# A minibinder for a DUF4304 protein, substitution by substitution

The target is a DUF4304 domain-containing protein from Acidobacteriota; the sequence used here may represent a single domain of it. The binding site spans a face of β-strands, the neighbouring loops and a helical stretch bearing both basic and nonpolar side chains.

Target sequence: MPLDPLEQRTDPQEALEEFWGVAFPILARQERERASAILEAWVAAWKGKQRVVNLTRSNHGAFLHFAQFMDGAWVQAFTFIASRKEGVSLRGPDPDRLRRAHKLRRHRVDSGPLDKLYEAWSAHPEARDAGHAVEFFIHETPDETWEACLTETLQCLGS

Starting sequence of the 94-residue minibinder: GLSLAERARRALEAGDEKALNRYIQEFVDLLRKYMKGEASEEEKRSIKEFVDFVKENPEALERLALALMFVADVDEYDGEHLGYYDALADLLKQ

Backbone model:
Amino acid sequence: MPLDPLEQRTDPQEALEEFWGVAFPILARQERERASAILEAWVAAWKGKQRVVNLTRSNHGAFLHFAQFMDGAWVQAFTFIASRKEGVSLRGPDPDRLRRAHKLRRHRVDSGPLDKLYEAWSAHPEARDAGHAVEFFIHETPDETWEACLTETLQCLGS
Amino acid sequence: GLSLAERARRALEAGDEKALNRYIQEFVDLLRKYMKGEASEEEKRSIKEFVDFVKENPEALERLALALMFVADVDEYDGEHLGYYDALADLLKQ
């Protein structure tokens, strides 16, 4: 059963399966096997009690959110997006949003790890400007860039 | 009936994570209405009561913050910039 736009799935495998159901018809046929492998690798790497993979639906498609509990707070690191209008992509990180959220807490959450990740992802020629974040589209991002971004993510945000 | 805040409090005390997350989502919907100027006086009272609940319960506040991050991500992609964190921060100061 599909979720309403603001409903969430917290089981990583269920979230991935529902996201894939939305992404599959958006993707060109020749991209589907590669996109599936990328998504599986990123979900498989994002495990542990202090990590969350969560699905949200919208009018434009689906969002597969990746978050981590760090420095005493839940921090959204990045999101895969399946958009009928724009395609399937990875967007993030957004350290500016994290800094704006500090008003909800008794201490400032250290944005250093997300700042470093933003810089690392931004250095790739395939990174597109997404405002306060960057975005990588499946159809134009080669496998070595996906591998590098995942490595950078695990290095900056820990294991 | 029980207020949203009381339902959330009971869910938190019982360790019922799924129920607590559901009530947090209901609050996010109310907060969204409030930010658009569409909340009734009854809804504003419900918002205040829930804000008091999360002020008393840091675990619930952190779950709410996570839910707001996900919703804000979706809304900003849709071109909406509602400022959820600023709105909640202002409410928390009351």

The structures and the effect of each substitution are inferred by computation, not measured.

In the starting design, binder helix 4 lies across the strands, meeting target residues such as F63, H65, W74 and Q76. Binder helix 5 rests against target A101, K103 and L104. Each step makes a substitution in the template, meaning the best design so far, and compares the variant with it.

## Step 1: L88->Y

One would expect the L88->Y variant to bind the target about as tightly as the template does. Binder L88, in helix 5, rests against target L104, and tyrosine does the same. Contacts elsewhere come and go with no clear net effect. The position appears to accept a larger side chain without profiting from it, and the template keeps leucine.

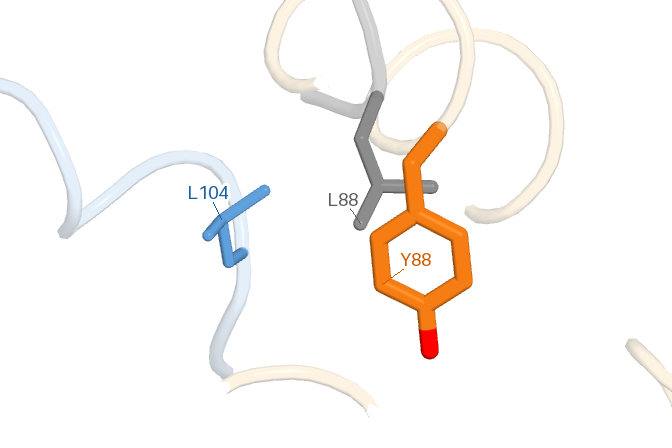
Binder L88->Y beside target L104, with the old side chain in gray, the new one in orange and the target residue in blue. Each close-up shows one of several predicted models, with close polar atoms joined by dashes; the text follows the consensus of the predictions, so the two can differ.

## Step 2: V74->D

Introducing V74->D into the binder lowers its predicted affinity. Binder V74, in helix 4, sits against target T56 and F63. Aspartate still touches F63 and forms hydrogen bonds to target T56 and H65, but neighbouring binder D73 loses its hydrogen bond to target T79. The new bonds probably fail to repay the cost of stripping water from a carboxylate. Valine stays.

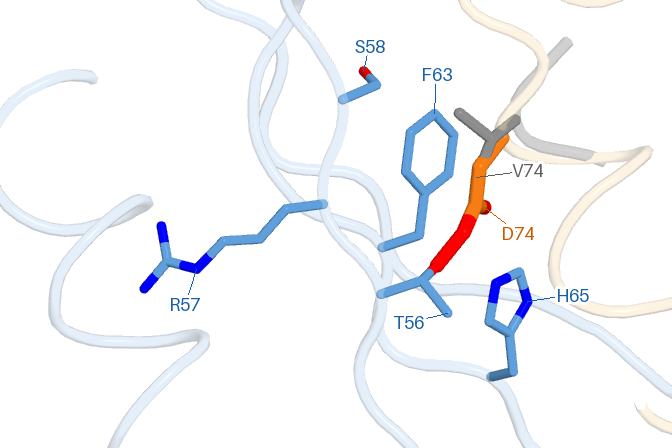
Binder V74->D among target T56, S58, F63 and H65.

## Step 3: Y77->W

The predicted effect of Y77->W is that binding gets neither stronger nor weaker. Binder Y77, in helix 4, lies against target F63, I81, S83 and R91 and hydrogen-bonds to target S83 and E86. Tryptophan gives up those bonds and the R91 contact, spreading instead over target H60, G61 and A62, while its backbone bonds to H60. The exchange seems roughly even, and tyrosine is retained.

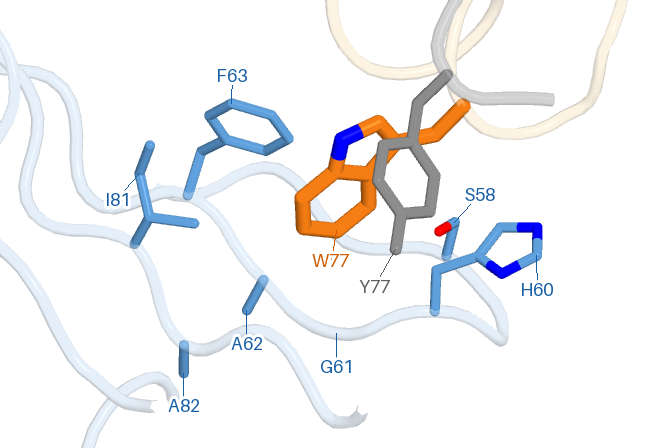
Binder Y77->W near target H60, G61, A62, F63 and I81, with the old binder laid onto the new pose.

## Step 4: V74->Y

For the V74->Y variant, computed affinity is decreased relative to the template. Valine fits against target T56 and F63, whereas the tyrosine variant cannot be placed reliably on the target, so there are no new contacts to interpret. One plausible reading is that the ring is too large for the space. The template is unchanged.

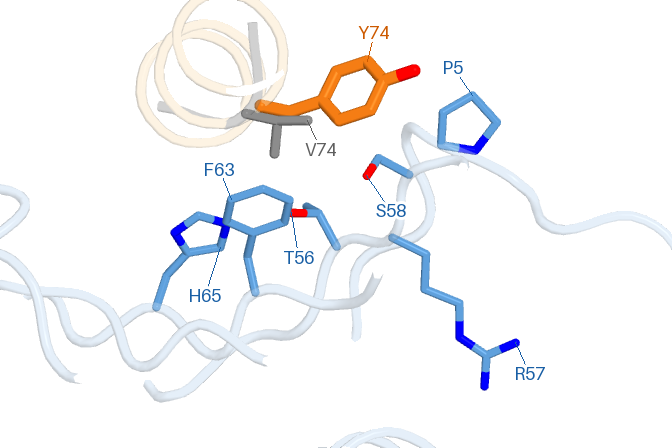
Binder V74->Y with target T56, R57, S58, F63 and H65.

## Step 5: L61->I

With L61->I, the binder is expected to bind much as before. Binder L61, in helix 4, only grazes target L104, and isoleucine makes fuller contact with it. The two side chains share their size and nonpolar character, and moving the branch point at this fringe of the interface seems to matter little. Leucine remains.

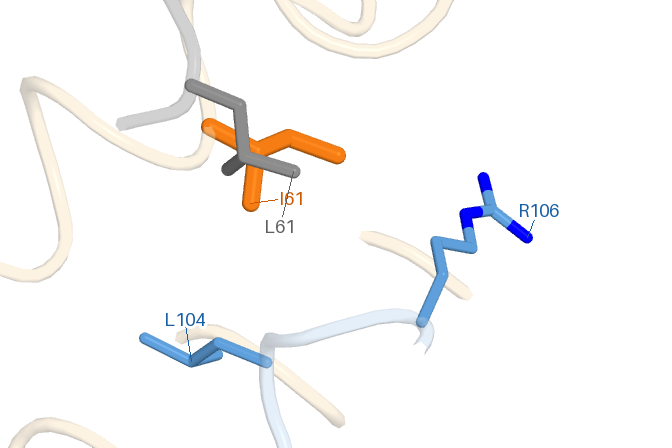
Binder L61->I next to target L104 and R106.

## Step 6: M69->K

The prediction for M69->K comes down to this: it binds the target worse. Binder M69, in helix 4, lays its flexible, uncharged chain against target V75 and Q76. The lysine variant yields no dependable bound arrangement, so contacts cannot explain the loss. A positive charge may be costly to bury here, particularly near target R97. Methionine is kept.

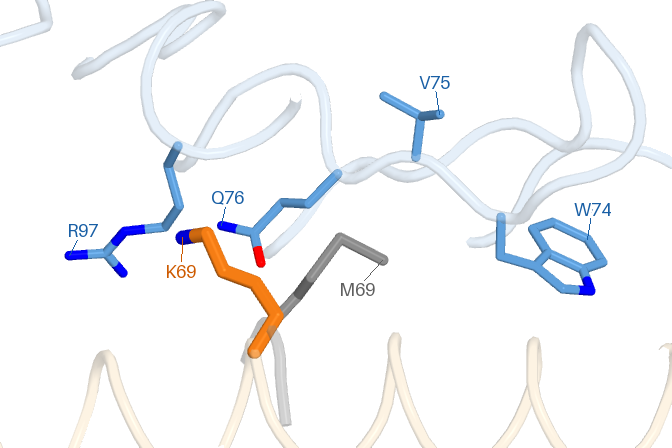
Binder M69->K with target W74, V75, Q76 and R97.

## Step 7: E62->M

One would expect the E62->M variant to bind more weakly than the template. Binder E62, in helix 4, touches target A73, accepts a hydrogen bond from the backbone of target W74 and forms a salt bridge with target R105. Methionine touches target A73 and F69 but replaces neither polar interaction. This suggests that the carboxylate is the valuable part, and glutamate stays.

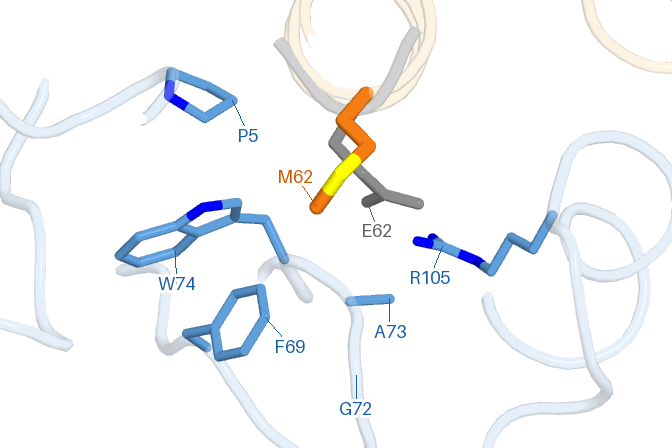
Binder E62->M among target F69, A73, W74 and R105.

## Step 8: V74->F

Introducing V74->F lowers the binder's modelled affinity. As with tyrosine, valine's fit against target T56 and F63 gives way to a complex too uncertain to read. Since phenylalanine lacks the hydroxyl and also fares worse, the bulk of the ring is the likelier problem in both variants. The template keeps valine.

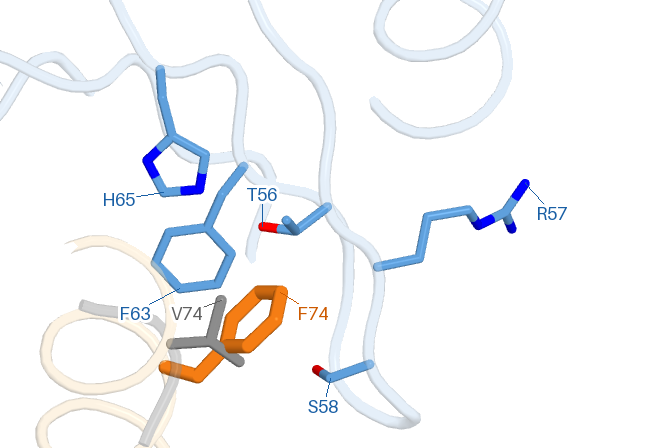
Binder V74->F beside target T56, S58, F63 and H65.

## Step 9: V74->Q

The expected effect of V74->Q is that binding gets weaker. Where valine makes nonpolar contact with target T56 and F63, glutamine hydrogen-bonds to target T56 and the backbone of target R57, and touches target S58 and F63. Binder D78 gains a hydrogen bond to target S58, while binder D73 loses its bond to target H65. Even without a charge, a longer polar side chain seems a poor substitute, and it is not adopted.

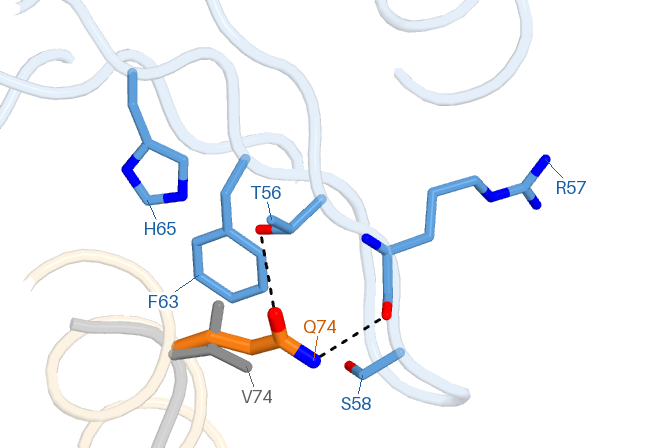
Binder V74->Q with target T56, R57, S58 and F63.

## Step 10: F70->T

The F70->T variant has decreased predicted affinity relative to the template. The ring of binder F70, in helix 4, covers target N54, H65, A67 and Q76 on the strand face. Threonine reaches only H65, and binder D73 also loses its hydrogen bond to target H65 and its close packing with target Q76. The ring probably both fills this surface and helps seat its neighbour. Phenylalanine stays.

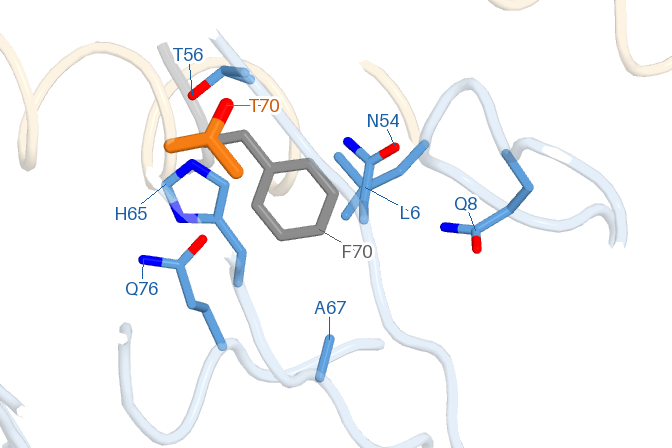
Binder F70->T over target N54, H65, A67 and Q76.

## Step 11: A72->E

With A72->E, the binder is predicted to bind the target more avidly. Binder A72, in helix 4, scarcely reaches target R97. Glutamate spans the gap and forms salt bridges with R97 and R100 on the target's helical stretch. The gain most likely reflects charge complementarity, added where alanine had little contact to lose. The variant with E72 becomes the template.

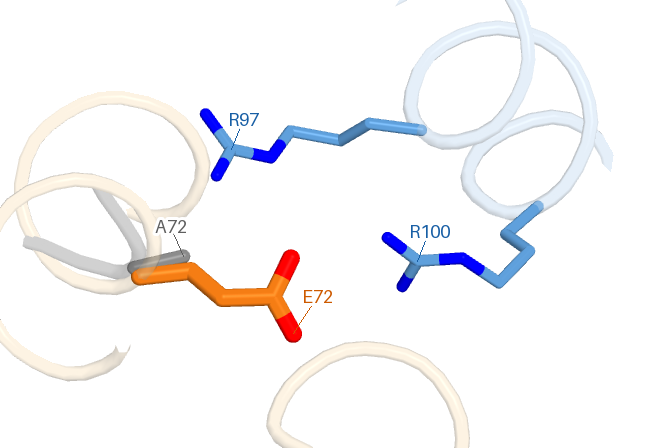
Binder A72->E facing target R97 and R100.

## Step 12: A89->T

Put simply, the A89->T variant is computed to bind worse. Binder A89, in helix 5, fits its methyl group against target K103. Threonine, although larger, only brushes target K103 and L104, and binder E76 loses a salt bridge with target R100. A β-branched residue may suit this close helical approach less well. Alanine is retained.

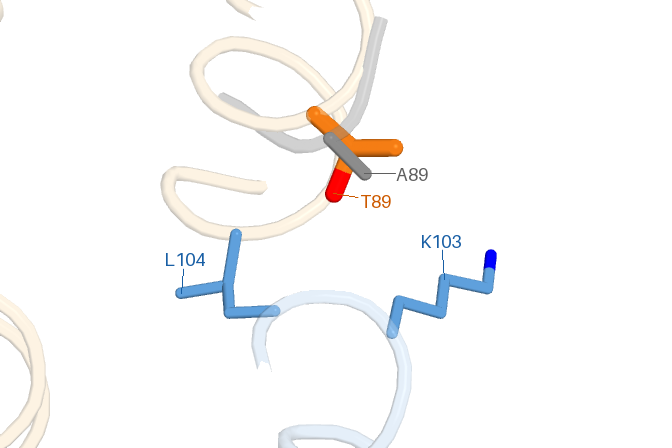
Binder A89->T beside target K103 and L104.

## Step 13: L66->Y

Compared with the template, the L66->Y variant would be expected to bind more weakly. In the template, binder L66 of helix 4 contacts target L6 and W74; tyrosine contacts target A67 and W74. Binder A65 now reaches target L104, but binder F70 parts from target A67, binder E62 from target A73, and binder E72 loses its salt bridge with target R97. The ring appears to disturb its neighbours, and leucine stays.

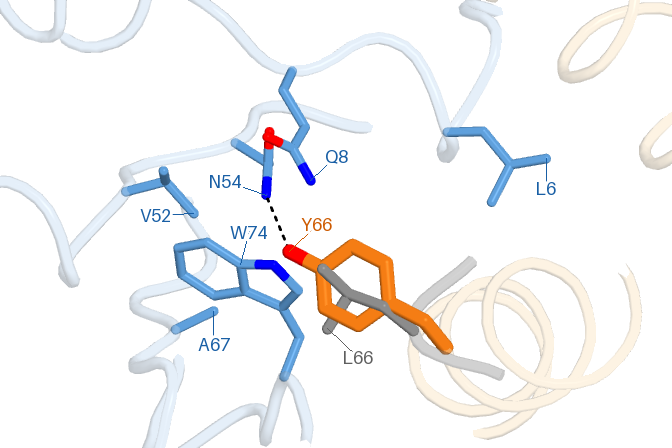
Binder L66->Y among target L6, N54, A67 and W74.

## Step 14: V74->Q with E72 in place

Introducing V74->Q into the present template again lowers predicted affinity. Glutamine once more trades valine's nonpolar contact with target T56 for hydrogen bonds to T56 and the target R57 backbone. This time binder E76 loses its salt bridge with target R100 and binder Y77 leaves target R91, although binder M69 gains contact with target R97. The same outcome in both backgrounds points to a local mismatch. Valine remains.

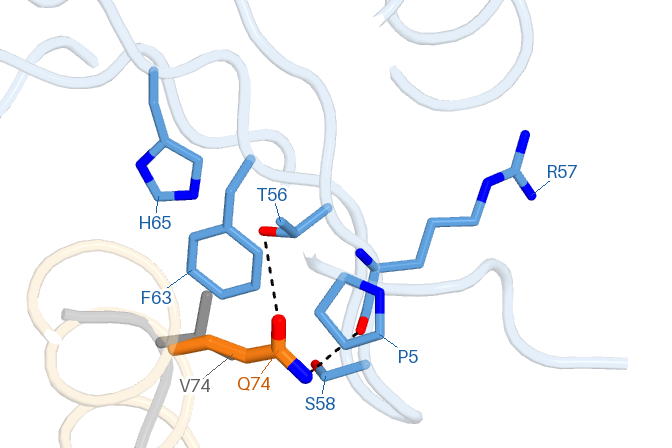
Binder V74->Q near target T56, R57, S58, F63 and H65.

## Step 15: A65->I

The predicted effect of A65->I is that binding gets stronger. Binder A65, in helix 4, makes only glancing contact with target L104 and R105, whereas isoleucine settles against both. Elsewhere, contacts with target R97 and R100 are reshuffled, with gains for binder M69 and Y85 and losses for binder D73 and E76. Filling a gap with nonpolar surface is the simplest explanation. I65 joins E72 in the template.

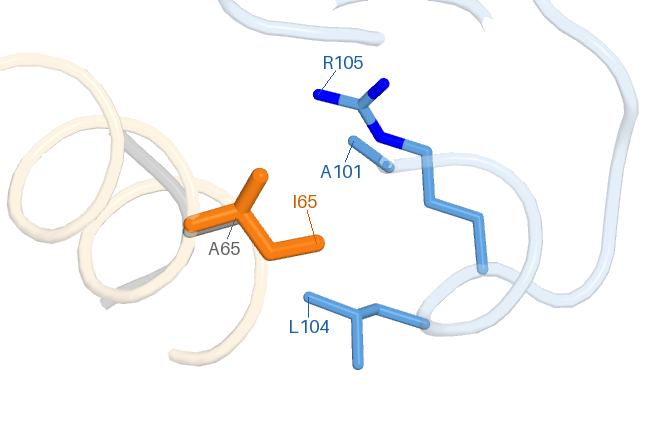
Binder A65->I with target A101, L104 and R105.

## Step 16: L61->F

For the L61->F variant, modelled affinity roughly matches the template's. Phenylalanine leans on target L104, which leucine hardly reaches, and other binder residues pick up contacts with target L6 and Q8. In helix 5, however, binder A89 and L92 lose touch with target K103 and L104, respectively. Gains and losses seem to cancel, and the template keeps leucine.

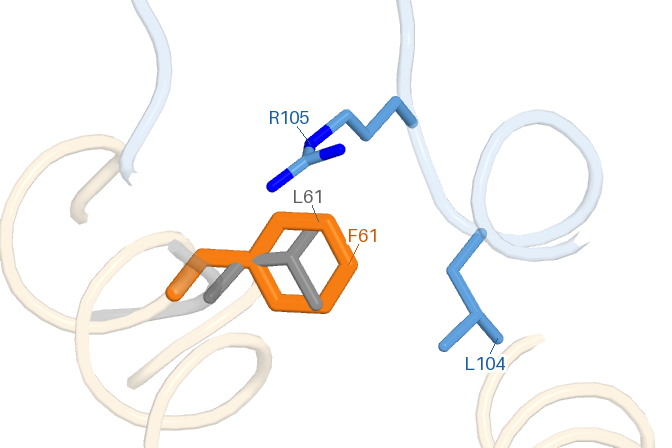
Binder L61->F next to target L104 and R105.

## Step 17: D73->E

With D73->E, the binder is expected to hold the target more avidly. Binder D73, in helix 4, hydrogen-bonds to target H65, Q76 and T79, and glutamate preserves these bonds. Its packing moves from target H65 to target T79 and R97, and the salt bridge from this position to R97 disappears, while binder E76 regains its bridge with target R100. The extra methylene may let the acid reach its partners in a more comfortable geometry. E73 is carried forward.

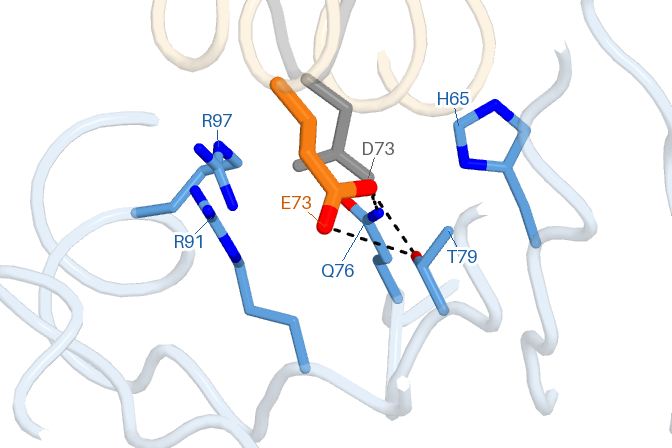
Binder D73->E among target H65, Q76, T79 and R97.

## The design with A65->I + A72->E + D73->E

The best design of the series carries A65->I + A72->E + D73->E, all in helix 4. It ranks far above the starting design in predicted binding, and its interface is modelled with confidence.

Final sequence: GLSLAERARRALEAGDEKALNRYIQEFVDLLRKYMKGEASEEEKRSIKEFVDFVKENPEALERLILALMFVEEVDEYDGEHLGYYDALADLLKQ

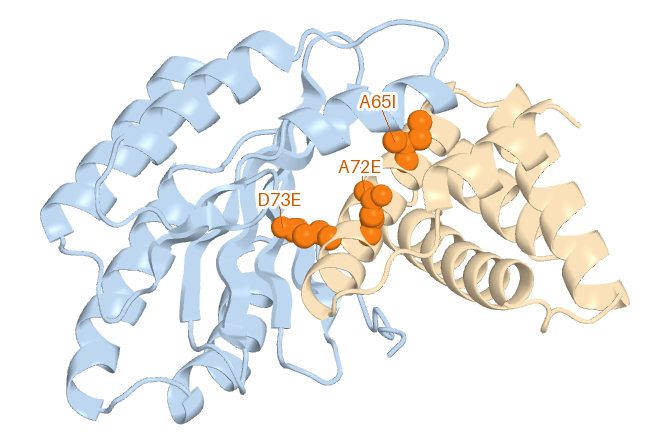
The whole final complex, with the target in pale blue, the binder in pale orange and the side chains that differ from the start as orange spheres.

## What this target wants from a binder

The predictions favor a helix 4 whose nonpolar side chains are sized to the surface beneath them. Binder I65 fills the space by target L104 and R105, binder L66 meets target W74, and binder M69 lies against target Q76, R97 and L98. On the strands, a broad ring suits binder position 70, while compact valine at position 74 outranks every replacement tried. Binder position 77 accepts either tyrosine or tryptophan against target F63 and I81.

Around this core, the predictions favor acids with sufficient reach: binder E62 for target R105 and the W74 backbone, binder E72 for target R97 and R100, and binder E73 for target H65, Q76 and T79. Helix 5 adds contact with target K103 and L104, and does better with alanine than threonine at binder position 89. Larger side chains at binder positions 61 and 88 bring no clear predicted benefit.

The changes to avoid in the binder are polar or aromatic residues at position 74, lysine at 69, tyrosine at 66, a small replacement for the ring at 70 and loss of the carboxylate at 62. New hydrogen bonds alone do not ensure better predicted binding. The favored substitutions lengthen a short side chain toward chemically compatible partners while leaving the nonpolar core in place.